Mutating an antibody Fv against a Bacteroidota DNA polymerase subunit beta

The starting design was an antibody Fv of 232 residues, set against a Bacteroidota protein annotated as DNA polymerase subunit beta, or possibly one domain of it. All structures and mutation effects were inferred by computation, not measured.

Target sequence: MTTKQNILATLKLHKPELLRFGVQNVGLFGSYSRNEQSSKSDIDLLIDFVPEKENFDNYMAVYDIFENIFKNEKIEVVTKNGLSPYIGPKILNEVMYV

Starting design: VH: QVQLVQSGAEVKKPGASVKVSCKASGYDFTYSFINWMRQAPGQGLEWMGWIRVSKRKTTYADKFQGRVTFTLDTSISTAYMELSRLRSDDTAVYYCARYGLPQTYPFEYWGQGTLVTVSS VL: DVVMTQSPLSLPVTLGQPASISCRSSQSLLNRLENNYLHWYLQKPGQSPQLLIYLASKRASGVPDRFSGSGSGTDFTLKISRVEAEDVGVYYCMQSLHTPYTFGQGTKLEIK

Co-folded model of the target and the binder:
């Protein structure tokens, strides 16, 4: 189980690599962003693609990067366009961008 | 444009095996989650499992565990489904499909289907 | 396994009239991010299934706006505001929250 601080530092370190695949913003939300995580908690990551690069290949490349960075952690990768209209605004208010 | 093209129809006897191919084009195959479904004549759709190409990791529906094997040939962007010890109730159209975005689109692109007929 | 139950199983409709198909799941399809992992497919005669609606209510690319989806949790509905000849086929709901992924029995839509 890692910490909010470690997750944010790791995301910041890898931001140039994510940009190569079109991610213009990346942030942390959910229990880790609130310091409420347990051993069962997912690392909840929000990504925002530049529009012309939001495609399957780029999404999966980014997902593979996150799996390699956060080995042995459960991750959830949510695109900004994939947010629920019901909880999406709350996530956007909570997210911590790097 | 994304395409999944499957091998042609097959006729098999009970006890034999069949291997259906699914060739992908129009995207980077290494990122695929290839799902396999089947549809018996006049029946609905049944999910058989998936393979994640980049990790070579498979998940099989319990019903098919021990009889089905998913394999890959990444050099030709092709996934395979092999079903062994065939029975007459395995007669169906078999489909491959690519999972879209893991949390938004399930099966966005489907192959054309492969009829497998098992008759004595 | 999650059981998906559609009604009706046969749906004859007059051209230009509305149609409605119900799908009920034996377990909630709502995840912790409040997305409903319920999807609708149309299988036209002699074709592979094609995605119409994903996450209960979002239309797939190229799907006409006469198709709409609604519902949450265990009860879902697909509506066609005005049925056209090209809408003939079998409609399936499908859940992707719990493995194994499961489909409803299908609803055959016909023009009467």
């Amino acid at each position: 189980m890692t910490t909010k601080q470690n997750i944010l530092a790791t995301l910041k370190l890898h931001k140039p690599e994510l940009l190569r695949f079109g991610v213009q913003n990346v942030g942390l939300f959910g229990s880790y962003s609130r310091n409420e995580q347990s051993s069962k908690s997912d690392i909840d990551l929000l990504i925002d693609f530049v529009p012309e690069k939001e495609n399957f290949d780029n999404y999966m490349a980014v997902y593979d990067i996150f799996e390699n960075i956060f080995k042995n952690e459960k991750i959830e990768v949510v695109t900004k366009n994939g947010l629920s209209p019901y909880i999406g605004p709350k996530i956007l208010n909570e997210v911590m961008y790097v | 444009q994304v395409q999944l093209v499957q091998s042609g129809a097959e006729v098999k006897k009970p006890g034999a095996s069949v291997k259906v191919s699914c060739k992908a084009s129009g995207y980077d195959f290494t990122y695929s989650f290839i799902n396999w479904m089947r549809q018996a004549p006049g029946q609905g759709l049944e999910w058989m499992g998936w393979i994640r190409v980049s990790k070579r990791k498979t998940t099989y529906a319990d019903k098919f565990q021990g009889r089905v094997t998913f394999t890959l040939d990444t050099s030709i962007s092709t996934a395979y489904m092999e079903l062994s010890r065939l029975r007459s109730d395995d007669t169906a159209v078999y489909y491959c499909a690519r999972y879209g975005l893991p949390q938004t689109y399930p099966f966005e692109y489907w192959g054309q289907g492969t009829l497998v007929t098992v008759s004595s | 396994d999650v059981v998906m139950t559609q009604s009706p199983l046969s749906l004859p409709v007059t051209l230009g009239q509305p149609a409605s198909i119900s799908c009920r799941s034996s377990q909630s399809l709502l995840n912790r991010l409040e997305n409903n992992y319920l999807h609708w497919y149309l299988q036209k005669p002699g074709q592979s299934p094609q995605l119409l609606i994903y996450l209960a209510s979002k239309r797939a690319s190229g799907v006409p706006d006469r198709f709409s989806g609604s519902g949450s949790g265990t009860d879902f509905t697909l509506k066609i505001s005005r049925v056209e000849a090209e809408d003939v086929g079998v409609y399936y709901c499908m859940q992707s929250l719990h493995t194994p992924y499961t489909f409803g029995q299908g609803t055959k839509l016909e023009i009467k």

Binder residues are marked HC (heavy chain) or LC (light chain), and unmarked residues belong to the target. Numbering is sequential along each chain.

At the start, HC Y27, HC Y31 and HC F33 lay against a helical stretch bearing F56, D57, M60 and A61, while HC R52 and HC K55 formed salt bridges with the acidic patch of D64 and E67. CDR-H3 touched F56, Y59 and M60 and reached a strand at V77 and V78. In CDR-L1, LC R32 paired with D42 and D44, LC L33 rested on F29 and E76, and LC E34 met S84 and I87. Each step mutated the best design so far, called the incumbent.

Step 1. When LC E34G was made, the binder was predicted to bind better, and it became the incumbent. The glutamate had rested on I87 with a backbone hydrogen bond to S84, whereas glycine only grazed both. Lost contact does not explain a gain, but shedding a negative charge may have helped a loop that faced D42, D44 and E76.

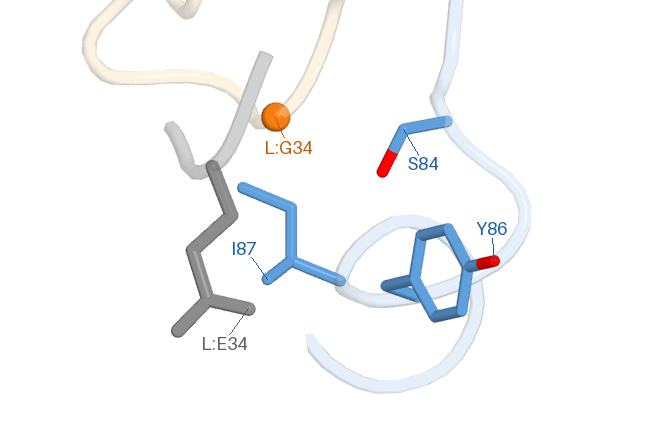
LC E34G beside S84, Y86 and I87, with the old side chain gray, the new one orange and target residues blue. Here and below, any dashes link polar atoms that lie close in one sampled model; a bond that most other predictions lack is treated as absent in the text.

Step 2. LC L33Y was worth a look, because it greatly impaired predicted binding. Leucine had nestled against F29, E76 and I87, and the tyrosine variant could not be placed reliably on the target. The larger, more polar ring may have suited this site poorly. Leucine stayed.

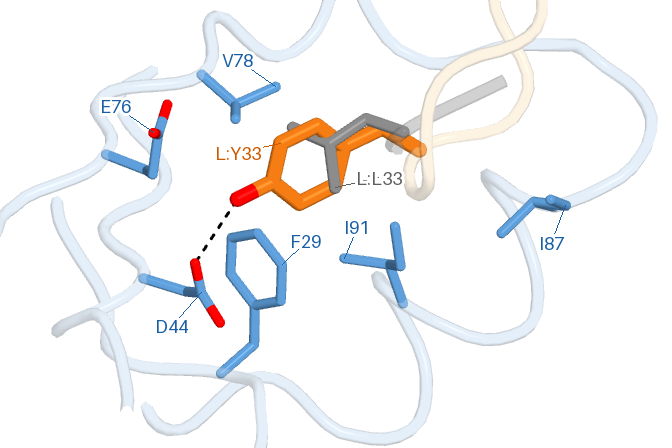
LC L33Y among target residues F29, D44, E76, V78, I87 and I91.

Step 3. LC R32K weakened predicted binding and was dropped. Arginine had bridged to D42 and D44, and with lysine the binder's placement became uncertain. Both side chains are positive, so charge alone was apparently not enough.

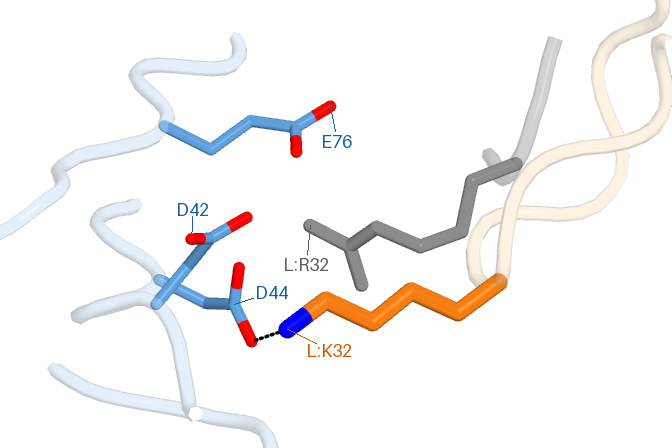
LC R32K with target residues D42, D44 and E76.

Step 4. The binder carrying HC Y31I underperformed the incumbent in modelled binding. Tyrosine in CDR-H1 had covered D57 and A61, and no dependable pose emerged for the variant. A short, branched side chain plausibly could not span the helix surface as the ring had, and tyrosine remained.

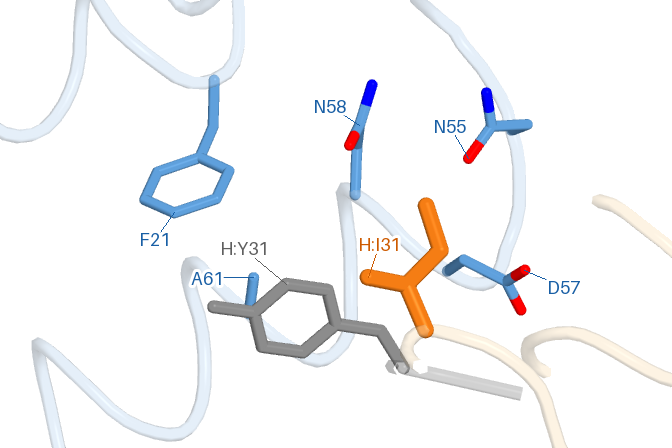
HC Y31I laid onto the earlier design's pose, near F21, N55, D57, N58 and A61.

Step 5. Swapping in LC G34Y left predicted binding about level with the incumbent, so glycine stayed. Tyrosine leaned on Y86 and I87, where glycine had made little contact. That such different residues fared alike suggested that step 1 owed more to removing glutamate than to any special property of glycine.

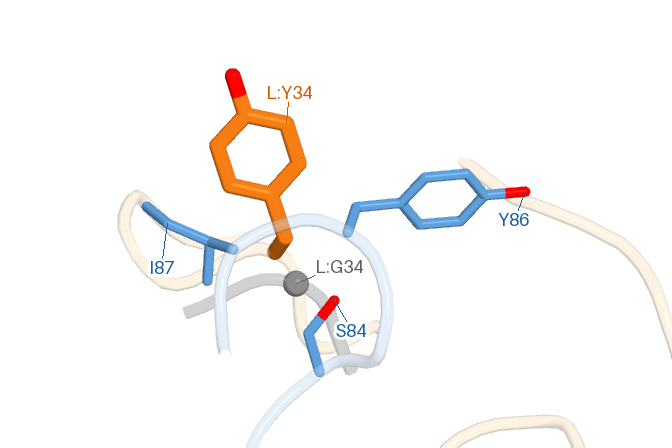
LC G34Y with target residues S84, Y86 and I87.

Step 6. For HC Y99F together with LC S96A, the predicted binding call was an improvement, and both were carried forward. In CDR-H3, phenylalanine settled against F56, which tyrosine had only brushed. The CDR-L3 position made no consistent target contact as serine or alanine. Closer aromatic packing was a plausible cause, but neither mutation was tried alone, so neither could be credited.

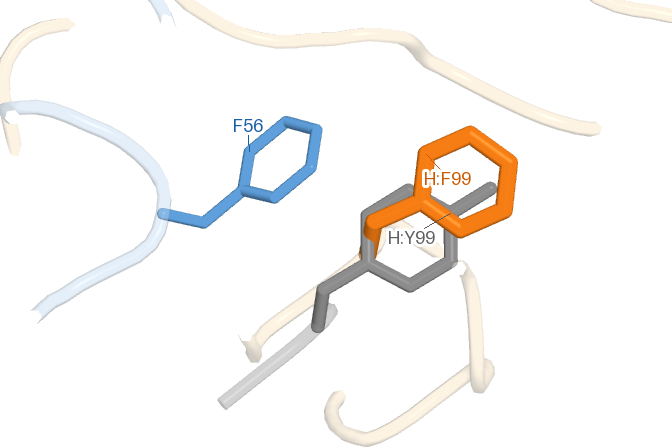
HC Y99F next to target residue F56.

Step 7. Once HC S32T was made, the binder was expected to bind better, and it replaced the incumbent. Serine had made no lasting contact, while threonine lightly touched F56 and D57. Elsewhere, LC L33 regained its packing against F29. The added methyl group may have steadied CDR-H1, since the direct contacts seemed too light to explain the gain.

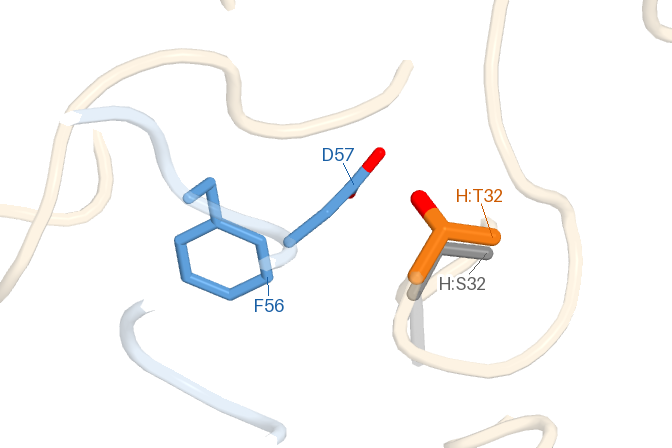
HC S32T with target residues F56 and D57.

Step 8. LC R32K was worth a second look on the newer incumbent, where it sharply impaired predicted binding. Lysine kept the salt bridges to D42 and D44 but packed against E76 instead of D42, and HC Q103 lost its contact with V78. Together with step 3, this suggested that arginine's broad, flat guanidinium group fitted the two aspartates better than lysine's compact amine. Arginine was retained.

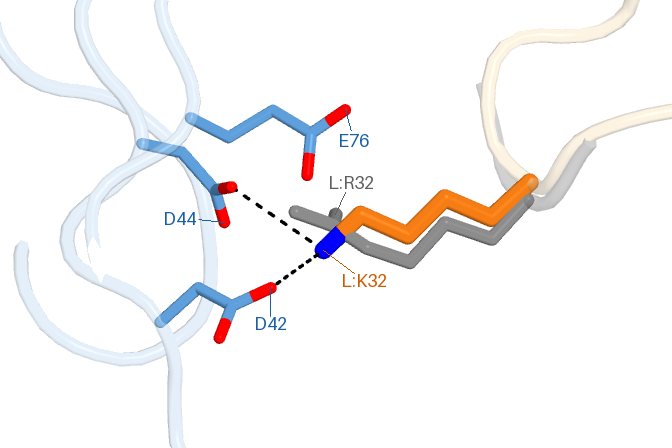
LC R32K near target residues D42, D44 and E76.

Step 9. LC L33Y, also repeated on this incumbent, weakened computed binding and was set aside. Tyrosine kept leucine's contacts with F29 and E76, reached V78 and I91, and added a hydrogen bond to D44 and a backbone hydrogen bond to S84. These extra contacts did not explain the loss. Accommodating the ring may have cost more than they returned.

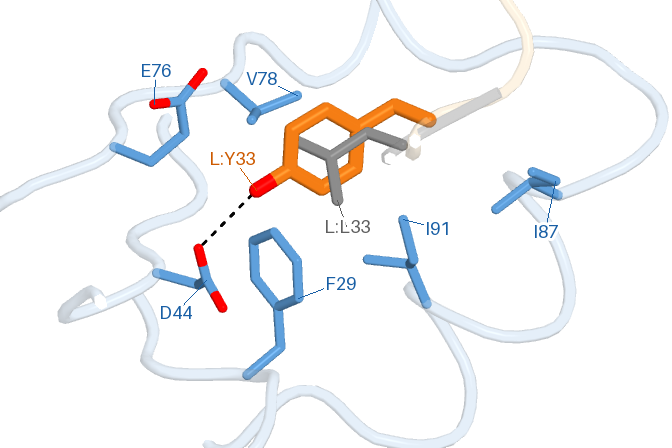
LC L33Y with target residues F29, D44, E76, V78, I87 and I91.

Step 10. The binder carrying LC N35Q fell far below the incumbent in predicted binding. Glutamine preserved asparagine's hydrogen bond from CDR-L1 to the G82 backbone. However, HC G100 lost its backbone bond to F56 and HC P102 left E54 and N55, while HC D28, HC T32 and HC R98 gained contacts at F56 or D57. Holding the same bond with a longer side chain may have shifted the binder. Asparagine stayed.

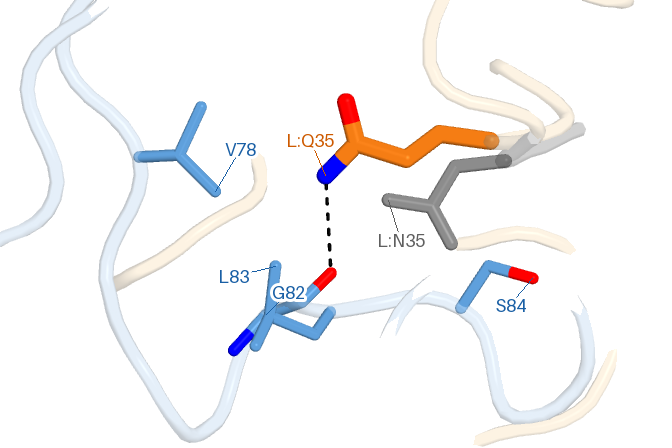
LC N35Q with target residues V78, G82, L83 and S84.

Step 11. Swapping in LC N35L gave a much weaker predicted binder, which was discarded. Leucine is close to asparagine in size, but its side chain cannot form hydrogen bonds, and it found no stable contact. The G82 bond vanished, as did the hydrogen bonds from HC Q103 to T79. The asparagine therefore seemed to help position CDR-H3 as well as its own loop.

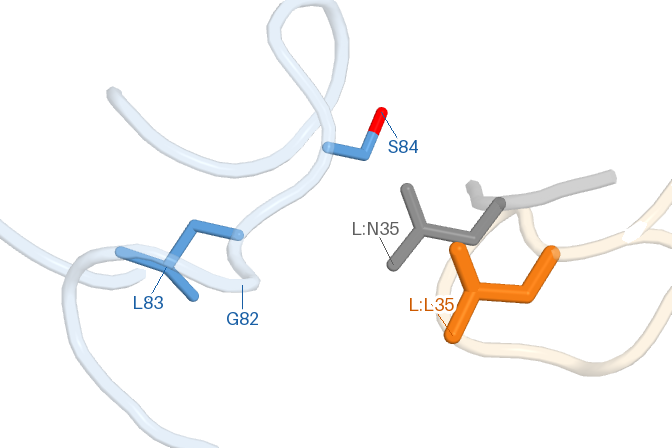
LC N35L with target residues G82, L83 and S84.

Step 12. For HC S54G together with LC N35Y, the predicted binding call was a large decline, and neither was kept. Glycine removed a CDR-H2 hydrogen bond to D64, while tyrosine retained the G82 bond and also pressed against that residue. Three aromatic contacts disappeared, those of HC Y31 with D57 and of HC F33 and HC F99 with F56, although HC T32, HC R52 and HC K55 made new contacts. Either mutation, or both, could have been responsible.

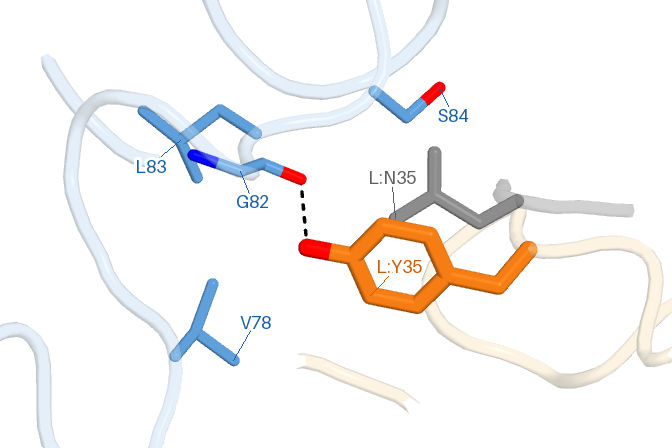
LC N35Y with target residues V78, G82, L83 and S84.

Step 13. When HC Y27R was made, the binder was predicted to bind better, and it became the incumbent. Tyrosine had by now only skimmed D57, whereas arginine lay against both N55 and D57. HC T32 gained a hydrogen bond to D57, HC R52 met M60, and HC P102 met T79. A positive charge probably suited the acidic surroundings, although the new arginine showed no salt bridge.

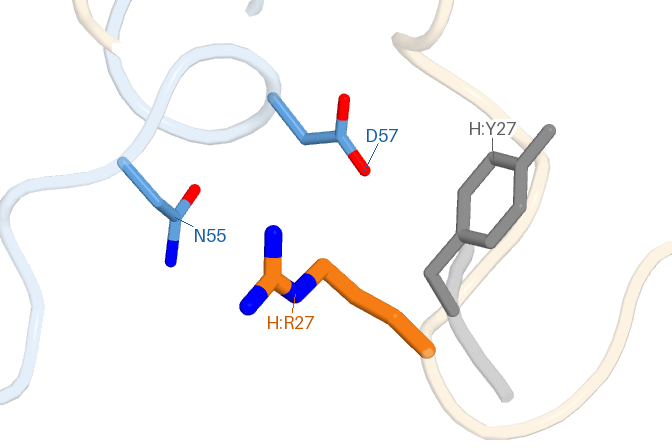
HC Y27R with target residues N55 and D57.

Step 14. HC G100F was worth a look, because it severely impaired modelled binding. Glycine had joined the CDR-H3 backbone to the F56 backbone through a hydrogen bond, and the variant had no trustworthy placement. So close an approach probably left no room for a ring. Glycine stayed.

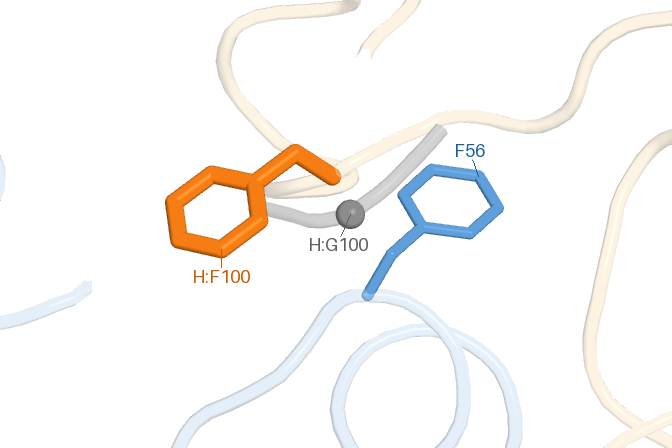
HC G100F laid onto the earlier design's pose, beside F56.

Step 15. HC G100S with HC Y105Q weakened predicted binding, and both were dropped. Serine preserved the backbone bond to F56, but glutamine scarcely reached that residue, against which tyrosine had packed. LC R32 also lost its salt bridge to D42. Reduced aromatic cover on F56 was a reasonable explanation, though a cost from serine could not be separated out.

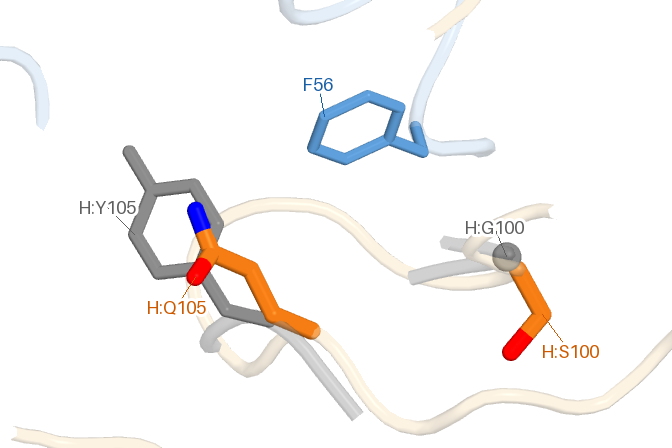
HC G100S and HC Y105Q with target residue F56.

Step 16. The binder carrying HC G100H greatly underperformed the incumbent in predicted binding and was not kept. Histidine lost the backbone bond and hardly touched F56. In CDR-H1, HC R27 left N55, HC T32 lost its bond to D57, and HC F33 left F56. New contacts from HC K55, HC R98 and LC R32 evidently did not compensate. As in step 14, bulk seemed to prevent the backbones from meeting.

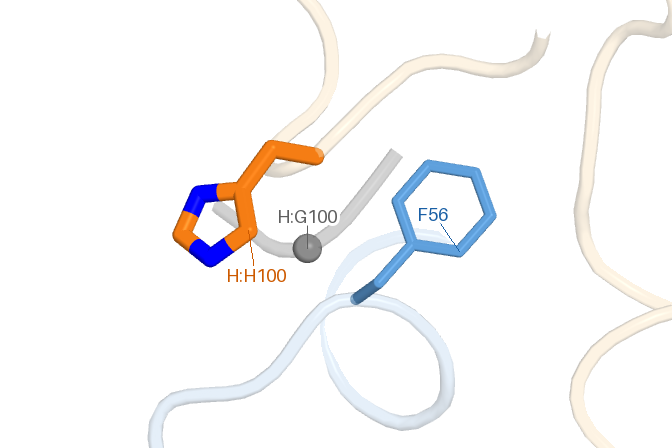
HC G100H next to target residue F56.

The best design overall came from step 13. It carried HC Y27R, HC S32T, HC Y99F, LC E34G and LC S96A, had a confidently modelled interface, and was predicted to bind far better than the start.

Final design: VH: QVQLVQSGAEVKKPGASVKVSCKASGRDFTYTFINWMRQAPGQGLEWMGWIRVSKRKTTYADKFQGRVTFTLDTSISTAYMELSRLRSDDTAVYYCARFGLPQTYPFEYWGQGTLVTVSS VL: DVVMTQSPLSLPVTLGQPASISCRSSQSLLNRLGNNYLHWYLQKPGQSPQLLIYLASKRASGVPDRFSGSGSGTDFTLKISRVEAEDVGVYYCMQALHTPYTFGQGTKLEIK

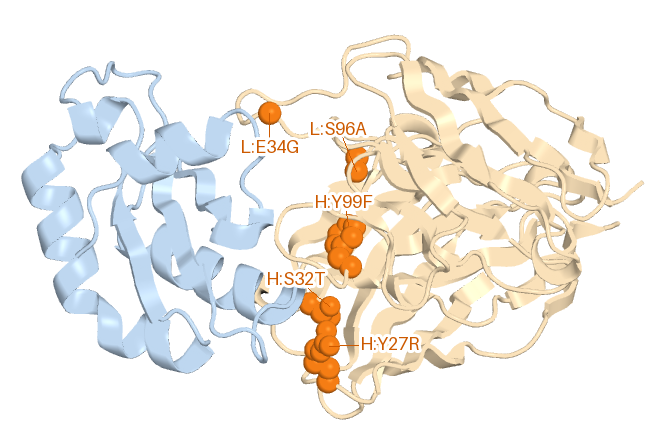
The whole final complex, with the target pale blue, the binder pale orange and side chains that differ from the start as orange spheres.

On the helical part of the target, the predictions favored aromatic rings around F56, supplied by HC F33, HC F99 and HC Y105, with HC G100 allowing the backbones to meet. Around D57 they favored arginine at HC 27, tyrosine at HC 31 and threonine at HC 32, alongside a salt bridge from HC R98. HC R52 and HC S54 served the acidic patch at D64 and E67, while HC P102 and HC Q103 covered Y59 and T79, though none of these four was mutated alone.

In the light chain, the predictions favored arginine at LC 32 for D42 and D44, leucine at LC 33, and asparagine's short amide at LC 35 for the G82 backbone. LC 34 accepted neutral residues of very different sizes. They argued against bulk at HC 100, isoleucine at HC 31, lysine at LC 32, tyrosine at LC 33, glutamate at LC 34, and a longer or nonpolar side chain at LC 35.